A nanobody against a Frankiaceae carrier domain-containing protein

The starting design is a 118-residue nanobody that holds an acidic face of a carrier domain-containing protein from Frankiaceae, mainly through its CDR2 and CDR3 loops. All structures and binding effects here are computational estimates that still await experimental testing.

Target sequence: MSQQVEDIEIFIIDIVSQRLEVPVEEIPSDAAIGSFGIDSFGAVEIAVALKNTYDVLFVAGEIGVDFTIADIAELAVEKLAQPVDVGA

Starting nanobody: QVQLQESGGGLVQAGGSLRLSCAASGYTVSDRRNGWYRQAPGKEREFVAAIFRSGSTLYADSVKGRFTISRDNAKNTVYLQMNSLKPEDTAVYYCAALDFGEGLVIYWGQGTQVTVSS

Residues are numbered sequentially along each chain, with no antibody numbering scheme. The nanobody's R33 in CDR1 and R53 in CDR2 form salt bridges with E78 and E74 on a target helix, while its F52 rests against target F67, D71 and L75. In CDR3, F100 lies across target V5, E74 and V77, and L104 and I106 pair backbone to backbone with the target's tail at V84 and V86. All mutations are in the nanobody. Each variant is built on and compared with the reference, the best design up to that point.

What S56→K/G103→R does, basically, is cut predicted binding sharply. In CDR2, S56 hydrogen-bonds to the backbone of target D66 and touches target F67, while G103 in CDR3 makes no lasting contact. The variant cannot be placed reliably, so added positive charge is evidently not enough, even on an acidic surface. The starting design remains the reference.

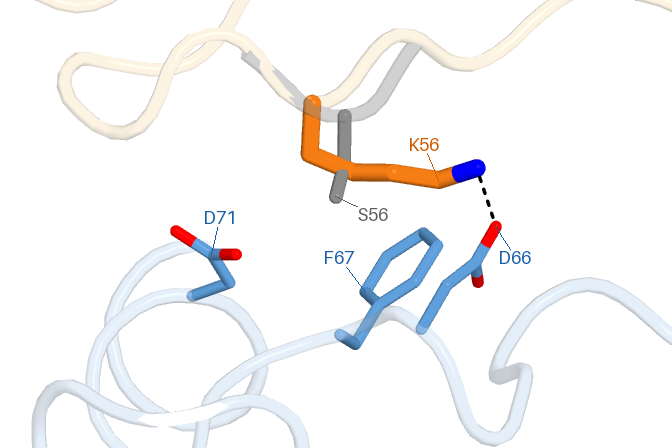
S56→K near target D66, F67 and D71, with the old side chain in gray, the new one in orange and target residues in blue. Dashes in these pictures mark polar contacts in a single prediction; the text goes by what most predictions agree on, which may be fewer bonds.

With R53→H/S54→Y, the nanobody is predicted to bind far more weakly than the reference. These CDR2 positions supply the salt bridge to target E74 and a hydrogen bond to target D71, respectively. Histidine is shorter than arginine and mostly uncharged, which may cost the bridge, but no dependable pose emerges to separate the two mutations. Neither is kept.

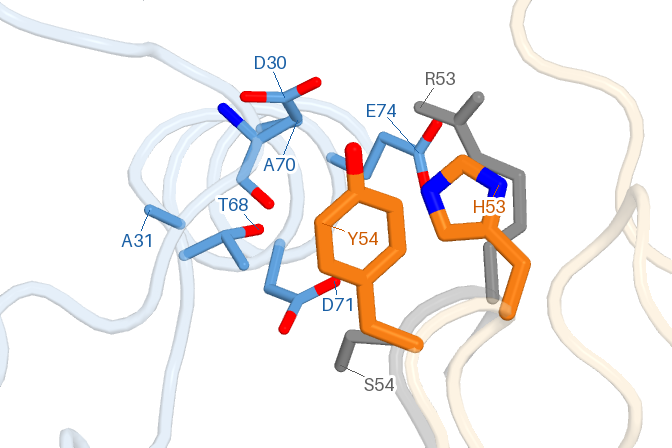
R53→H/S54→Y laid onto the earlier pose, near target T68, D71 and E74.

Predicted affinity after S56→F/L104→T is much reduced. A bulky ring replaces the hydrogen-bonding serine in CDR2, and a small polar residue replaces the CDR3 leucine that covers target E78, A81 and P83. Either could be responsible, as the variant's placement is uncertain. The reference stands.

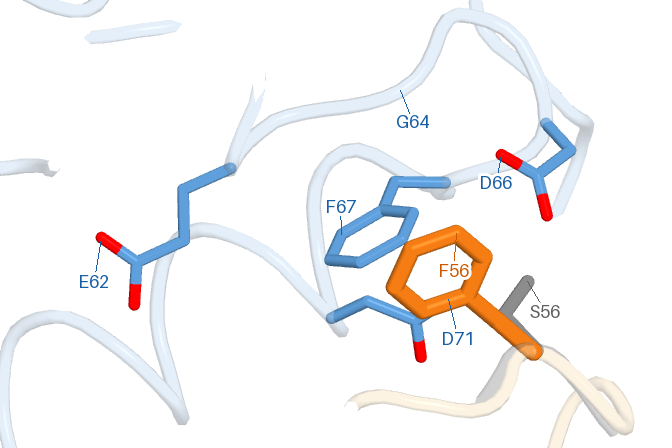
S56→F laid onto the earlier pose, near target D66, F67 and D71.

The computed verdict on F100→I/I106→R, both in CDR3, is reduced binding. I100 still touches target V5 and E74, but loses the contact with target V77 and the backbone hydrogen bond to target S2. R106 keeps its backbone pairing and adds salt bridges to target E78 and D85. The new charge pairs may not make up for the lost ring, and both mutations are dropped.

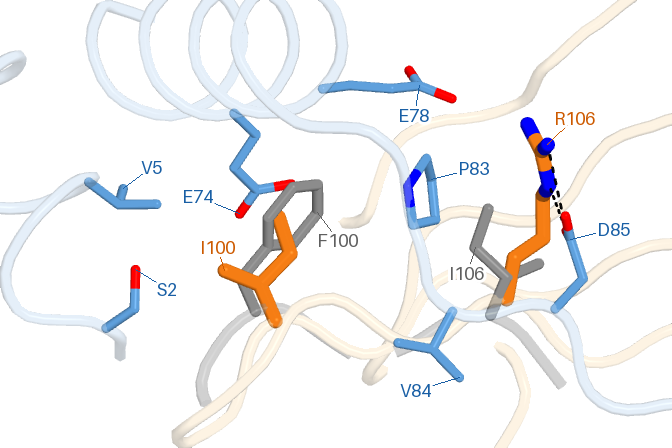
F100→I/I106→R with target S2, V5, E74, E78 and D85.

What F52→Y does is lower predicted binding. The CDR2 phenylalanine touches target F67, D71 and L75, whereas tyrosine retains only D71. The added hydroxyl probably stops the ring from settling against the two hydrophobic residues. F52 stays.

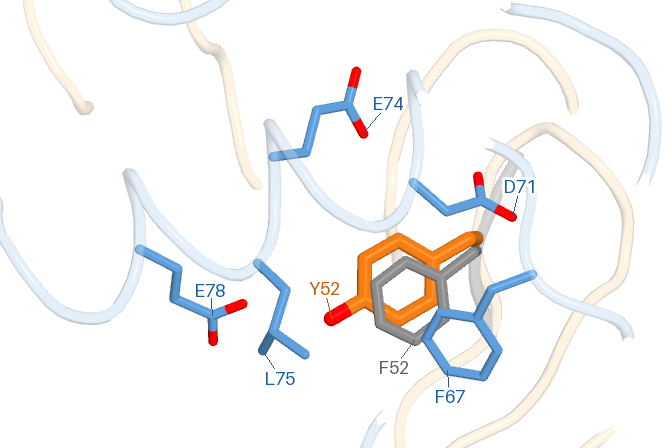
F52→Y with target F67, D71 and L75.

The R53→A/L104→Y variant is expected to bind far more weakly than the reference. Alanine cannot form the CDR2 salt bridge to target E74, and tyrosine puts a larger ring where CDR3 meets target A81 and P83. With no trustworthy pose, their shares in the loss are unknown. Both are discarded.

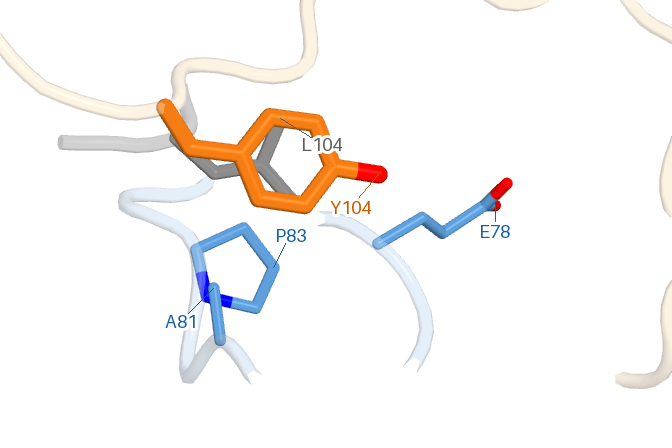
L104→Y with target E78, A81 and P83.

Modelled affinity after S54→Y/I106→V is greatly improved. In CDR2, S54 offers just a hydrogen bond to target D71, whereas Y54 spreads over target D30, T68, A70 and D71 and bonds to D71 through its backbone. In CDR3, V106 gives up target P83 but keeps the backbone pairing.

Nearby, the nanobody's F52 and R53 gain packing against target E74, and its S56 switches its hydrogen bond from the target's D66 backbone to the T68 backbone. Framework Y37 loses its bond to target E78. The tyrosine's broad footprint is a plausible source of the gain, though it is not isolated. Its earlier appearance alongside H53 suggests that histidine was the trouble there. This variant becomes the reference.

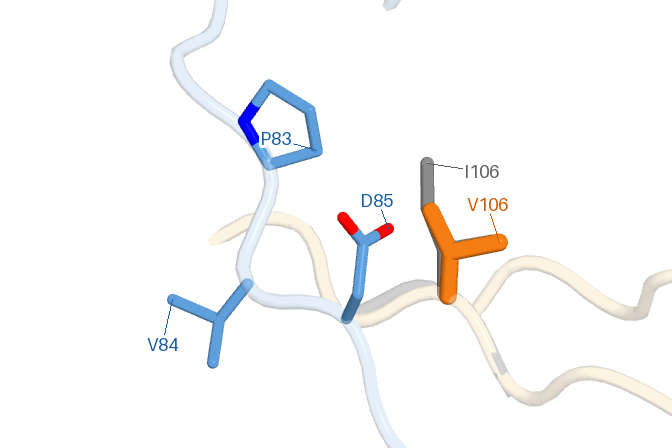
I106→V with target P83, V84 and D85.

The verdict on G101→R is a large predicted loss of binding. This CDR3 glycine only grazes target S2, yet the arginine variant has no reliable placement. The loop may need glycine's flexibility, or may lack room for a side chain beside the target's N-terminus. G101 stays.

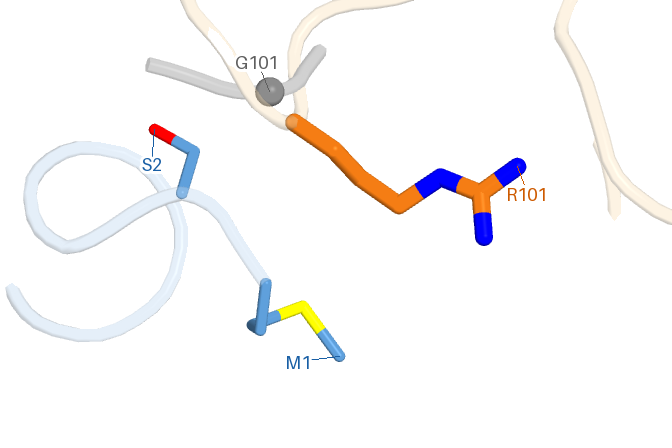
G101→R laid onto the earlier pose, near target M1 and S2.

What L98→H/F100→Q does is weaken predicted binding severely. In CDR3, L98 leans on target E78, and F100 covers target V5, E74, V77 and E78. Both replacements are more polar and may be poorer partners for the valines and the carbon stretches of the glutamates, though the pose is too uncertain to show this. Neither is carried forward.

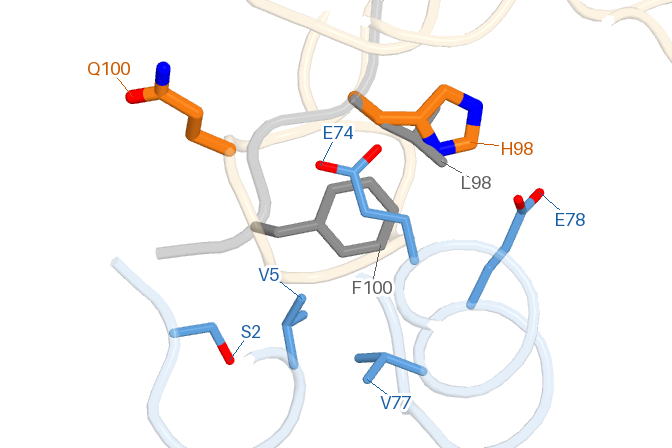
L98→H/F100→Q laid onto the earlier pose, near target V5, E74, V77 and E78.

Carrying R33→W/S56→D, the nanobody is computed to bind far more weakly than the reference. Tryptophan cannot keep the CDR1 salt bridge to target E78, and aspartate brings a negative charge to where CDR2 hydrogen-bonds to target D71. Both seem ill suited to an acidic face, and no convincing complex is found. The reference is unchanged.

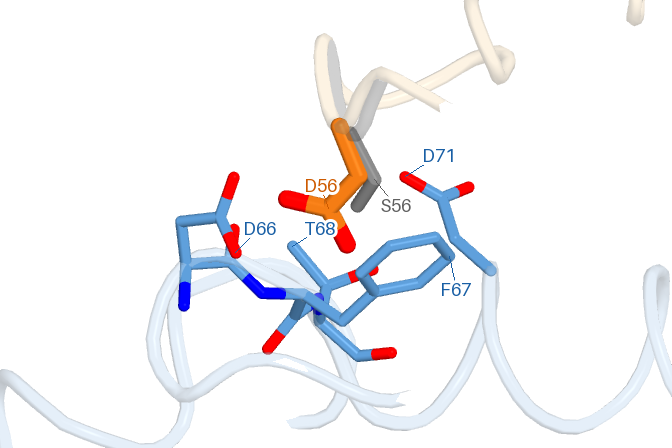
S56→D laid onto the earlier pose, near target F67, T68 and D71.

Expected affinity after Y54→S/V105→T is much reduced. The variant removes the CDR2 ring that covers target D30, T68, A70 and D71, and adds a hydroxyl where CDR3 touches target V86. Its binding position is unresolved. The starting design does have a defined pose with S54, so losing the ring may not be the whole explanation. Y54 and V105 stay.

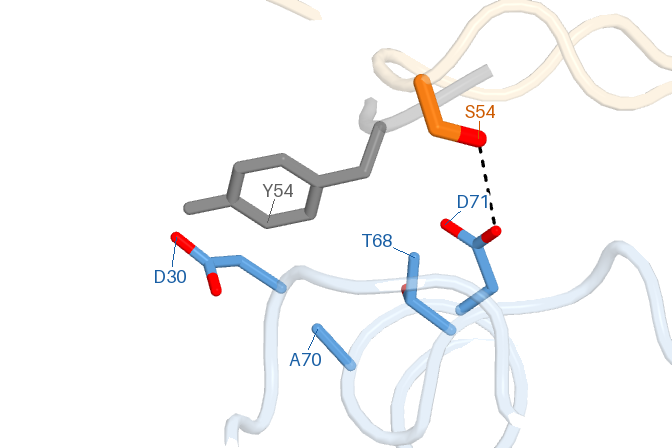
Y54→S with target D30, T68, A70 and D71.

The modelled verdict on F100→D/Y107→W, both in CDR3, is greatly reduced binding. D100 reaches only target S2, abandoning target V5, E74, V77 and E78, while W107 touches target V86 just as tyrosine does. The likelier cause is the aspartate, which loses hydrophobic contact and puts a negative charge near the glutamates. The pair is dropped.

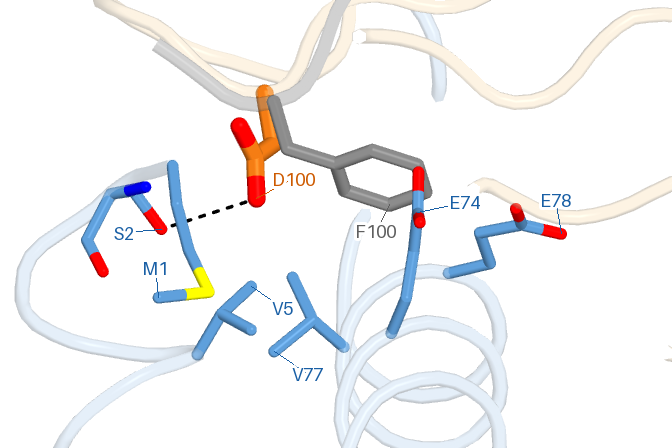
F100→D with target S2, V5, E74, V77 and E78.

What S56→R/L104→F does is lower computed binding steeply. In CDR2, R56 forms a salt bridge with target D66 but gives up the serine's hydrogen bonds to target T68 and D71. Its neighbours F52 and R53 both lose packing against target E74, and F52 also leaves target F67. In CDR3, F104 extends leucine's footprint to target V77 and Q82. The disturbance in CDR2 appears to outweigh the new contacts, and neither mutation is kept.

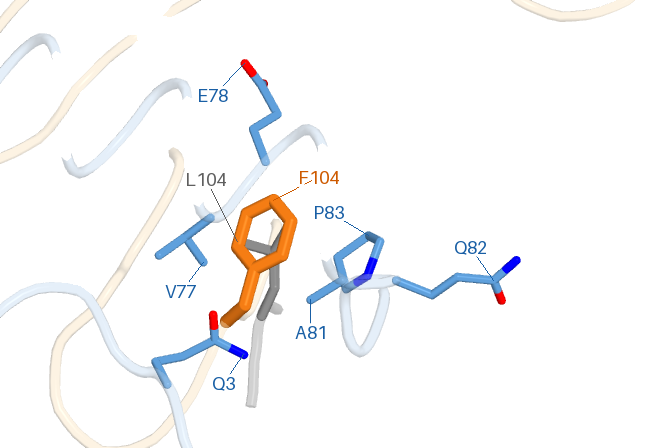
L104→F with target V77, E78, A81, Q82 and P83.

With V105→L, the nanobody is predicted to bind more strongly than the reference. This CDR3 valine touches only target V86, and the longer leucine reaches target V84 too. Framework W108 loses its backbone bond to target V86, but the wider hydrophobic contact with the tail seems to compensate. The variant becomes the reference.

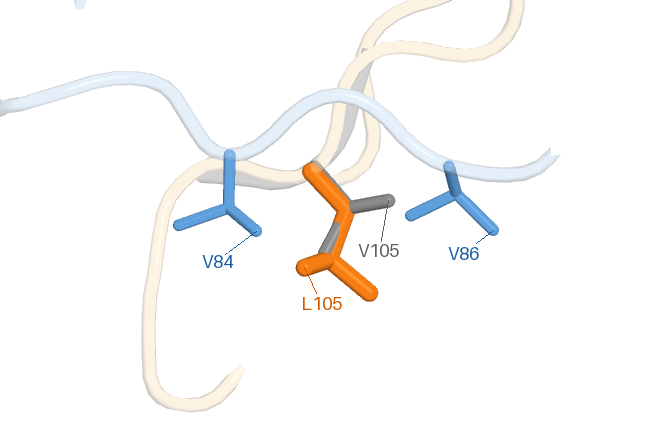
V105→L with target V84 and V86.

Computed affinity after F52→L/G55→Y, both in CDR2, is much reduced. F52 by now lies against target F67, D71, E74 and L75, while G55 just brushes target D71. A smaller side chain at 52 could leave a gap, and a ring at 55 could strain the turn, but there is no credible pose to decide between them. Both are set aside.

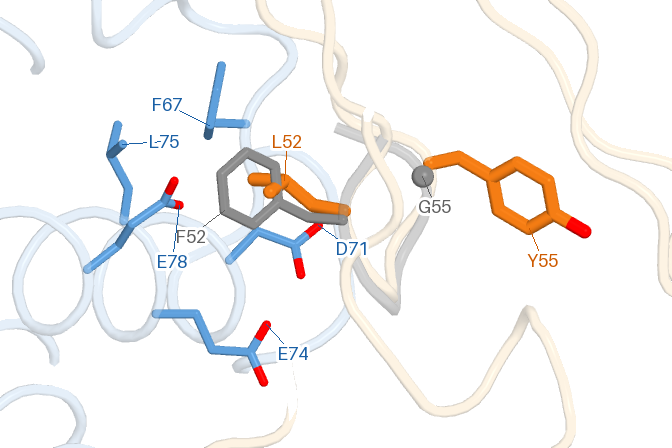
F52→L/G55→Y laid onto the earlier pose, near target F67, D71, E74 and L75.

The verdict on T57→L/V106→A is improved predicted binding. In CDR2, T57 skims target D66 and F67, and L57 skims only F67. In CDR3, A106 keeps the backbone bonds to target V84 and V86, which need no large side chain, while neighbouring L105 loses touch with target V84. These contacts do not explain the gain. The variant becomes the reference, with both mutations.

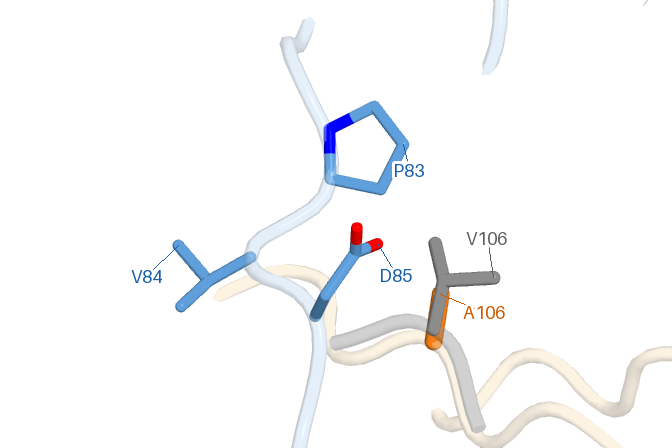
V106→A with target P83, V84 and D85.

What R53→H does on its own is reduce predicted binding drastically. The CDR2 arginine lies along target E74, forms a salt bridge with it and bonds through its backbone to target D71. Histidine holds no stable contact, the nanobody shifts, and its F52 leaves target F67. Arginine's reach and charge appear to anchor the loop, consistent with both earlier variants that replaced it. R53 stays.

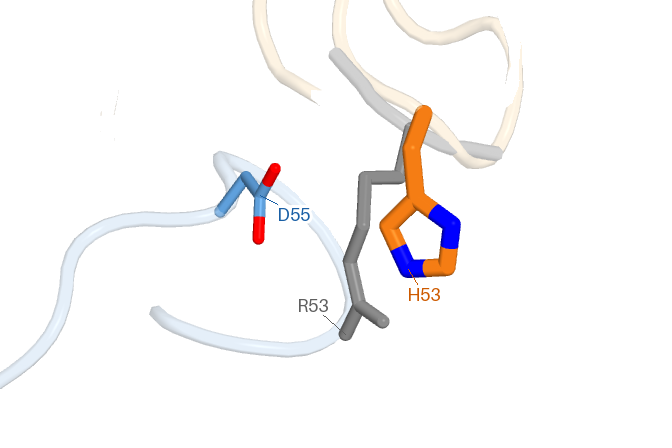
R53→H near target D55, with the earlier nanobody laid onto the new pose.

With F52→L alone, the nanobody is expected to bind far more weakly than the reference. Leucine keeps target D71 but loses target F67, E74 and L75, and L58, also in CDR2, comes away from target E62. A new backbone bond from the nanobody's G55 to target D71 and renewed contact between its L105 and target V84 do not make up for this. Together with the tyrosine result, this suggests the site needs a flat, nonpolar ring. F52 stays.

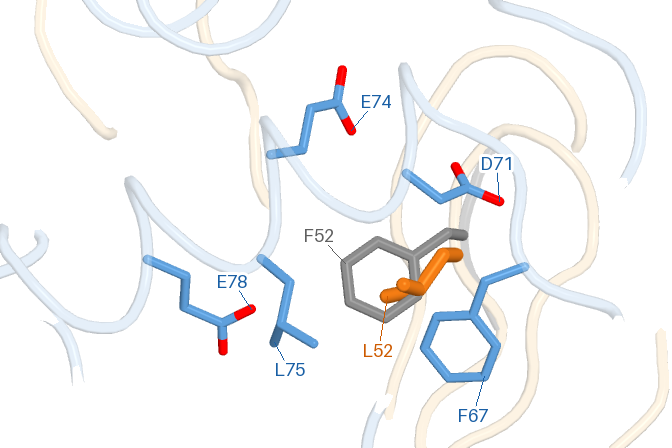
F52→L with target F67, D71, E74 and L75.

Predicted affinity after S56→T/L57→I, both in CDR2, is much reduced. T56 keeps its contact with target F67 and a hydrogen bond to target D71, but loses the bond to the target's T68 backbone and its own backbone bond to D71. I57 makes no consistent contact. The nanobody's F52 slips off target F67 and E74, and its R53 loses the backbone bond to target D71, although L105 and W108 regain contacts with the tail. Both new side chains branch next to the backbone, which may distort the loop. Neither is kept.

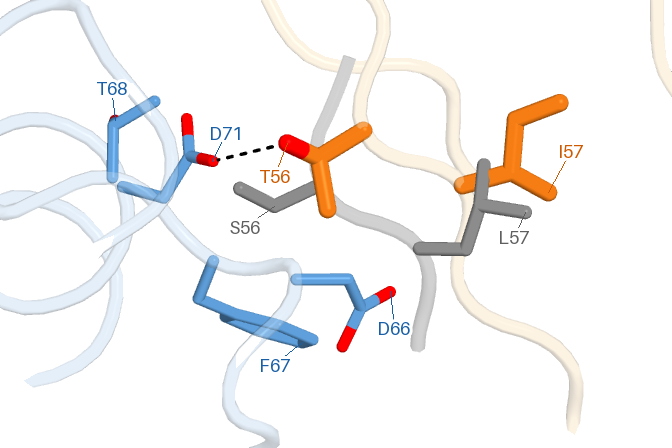
S56→T/L57→I with target D66, F67, T68 and D71.

The best design overall is the starting nanobody with S54→Y/T57→L/V105→L/I106→A. It is predicted to bind far better than the start, and its interface is modelled with confidence.

Final nanobody: QVQLQESGGGLVQAGGSLRLSCAASGYTVSDRRNGWYRQAPGKEREFVAAIFRYGSLLYADSVKGRFTISRDNAKNTVYLQMNSLKPEDTAVYYCAALDFGEGLLAYWGQGTQVTVSS

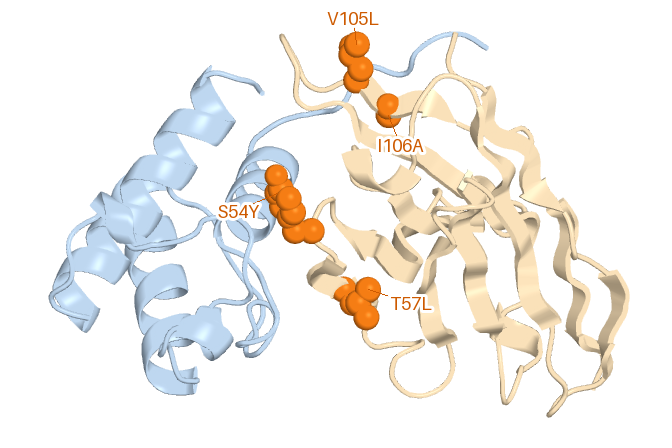
The final complex, with the target in pale blue, the nanobody in pale orange and side chains that differ from the start as orange spheres.

Against this target, the predictions favor a closely fitted CDR2 on the helix carrying target D71, E74 and L75. The clearest needs, each shown by a single mutation, are phenylalanine at nanobody position 52, arginine at 53 and glycine at 101 in CDR3. Evidence from paired mutations also supports a broad tyrosine at 54, a small hydrogen-bonding serine at 56, arginine at 33 opposite target E78, phenylalanine at 100 over target V5 and V77, and leucines at 98 and 104. Along the target's tail, the predictions favor leucine at 105 and intact backbone pairing at 104 and 106, where 106 can be as small as alanine.

They disfavor removing the existing arginines, placing acidic residues near the target's carboxylates, making the hydrophobic contacts polar and crowding position 56. Extra positive charge is no shortcut either: the variants that gain salt bridges also lose packing and hydrogen bonds, and are predicted to bind more weakly.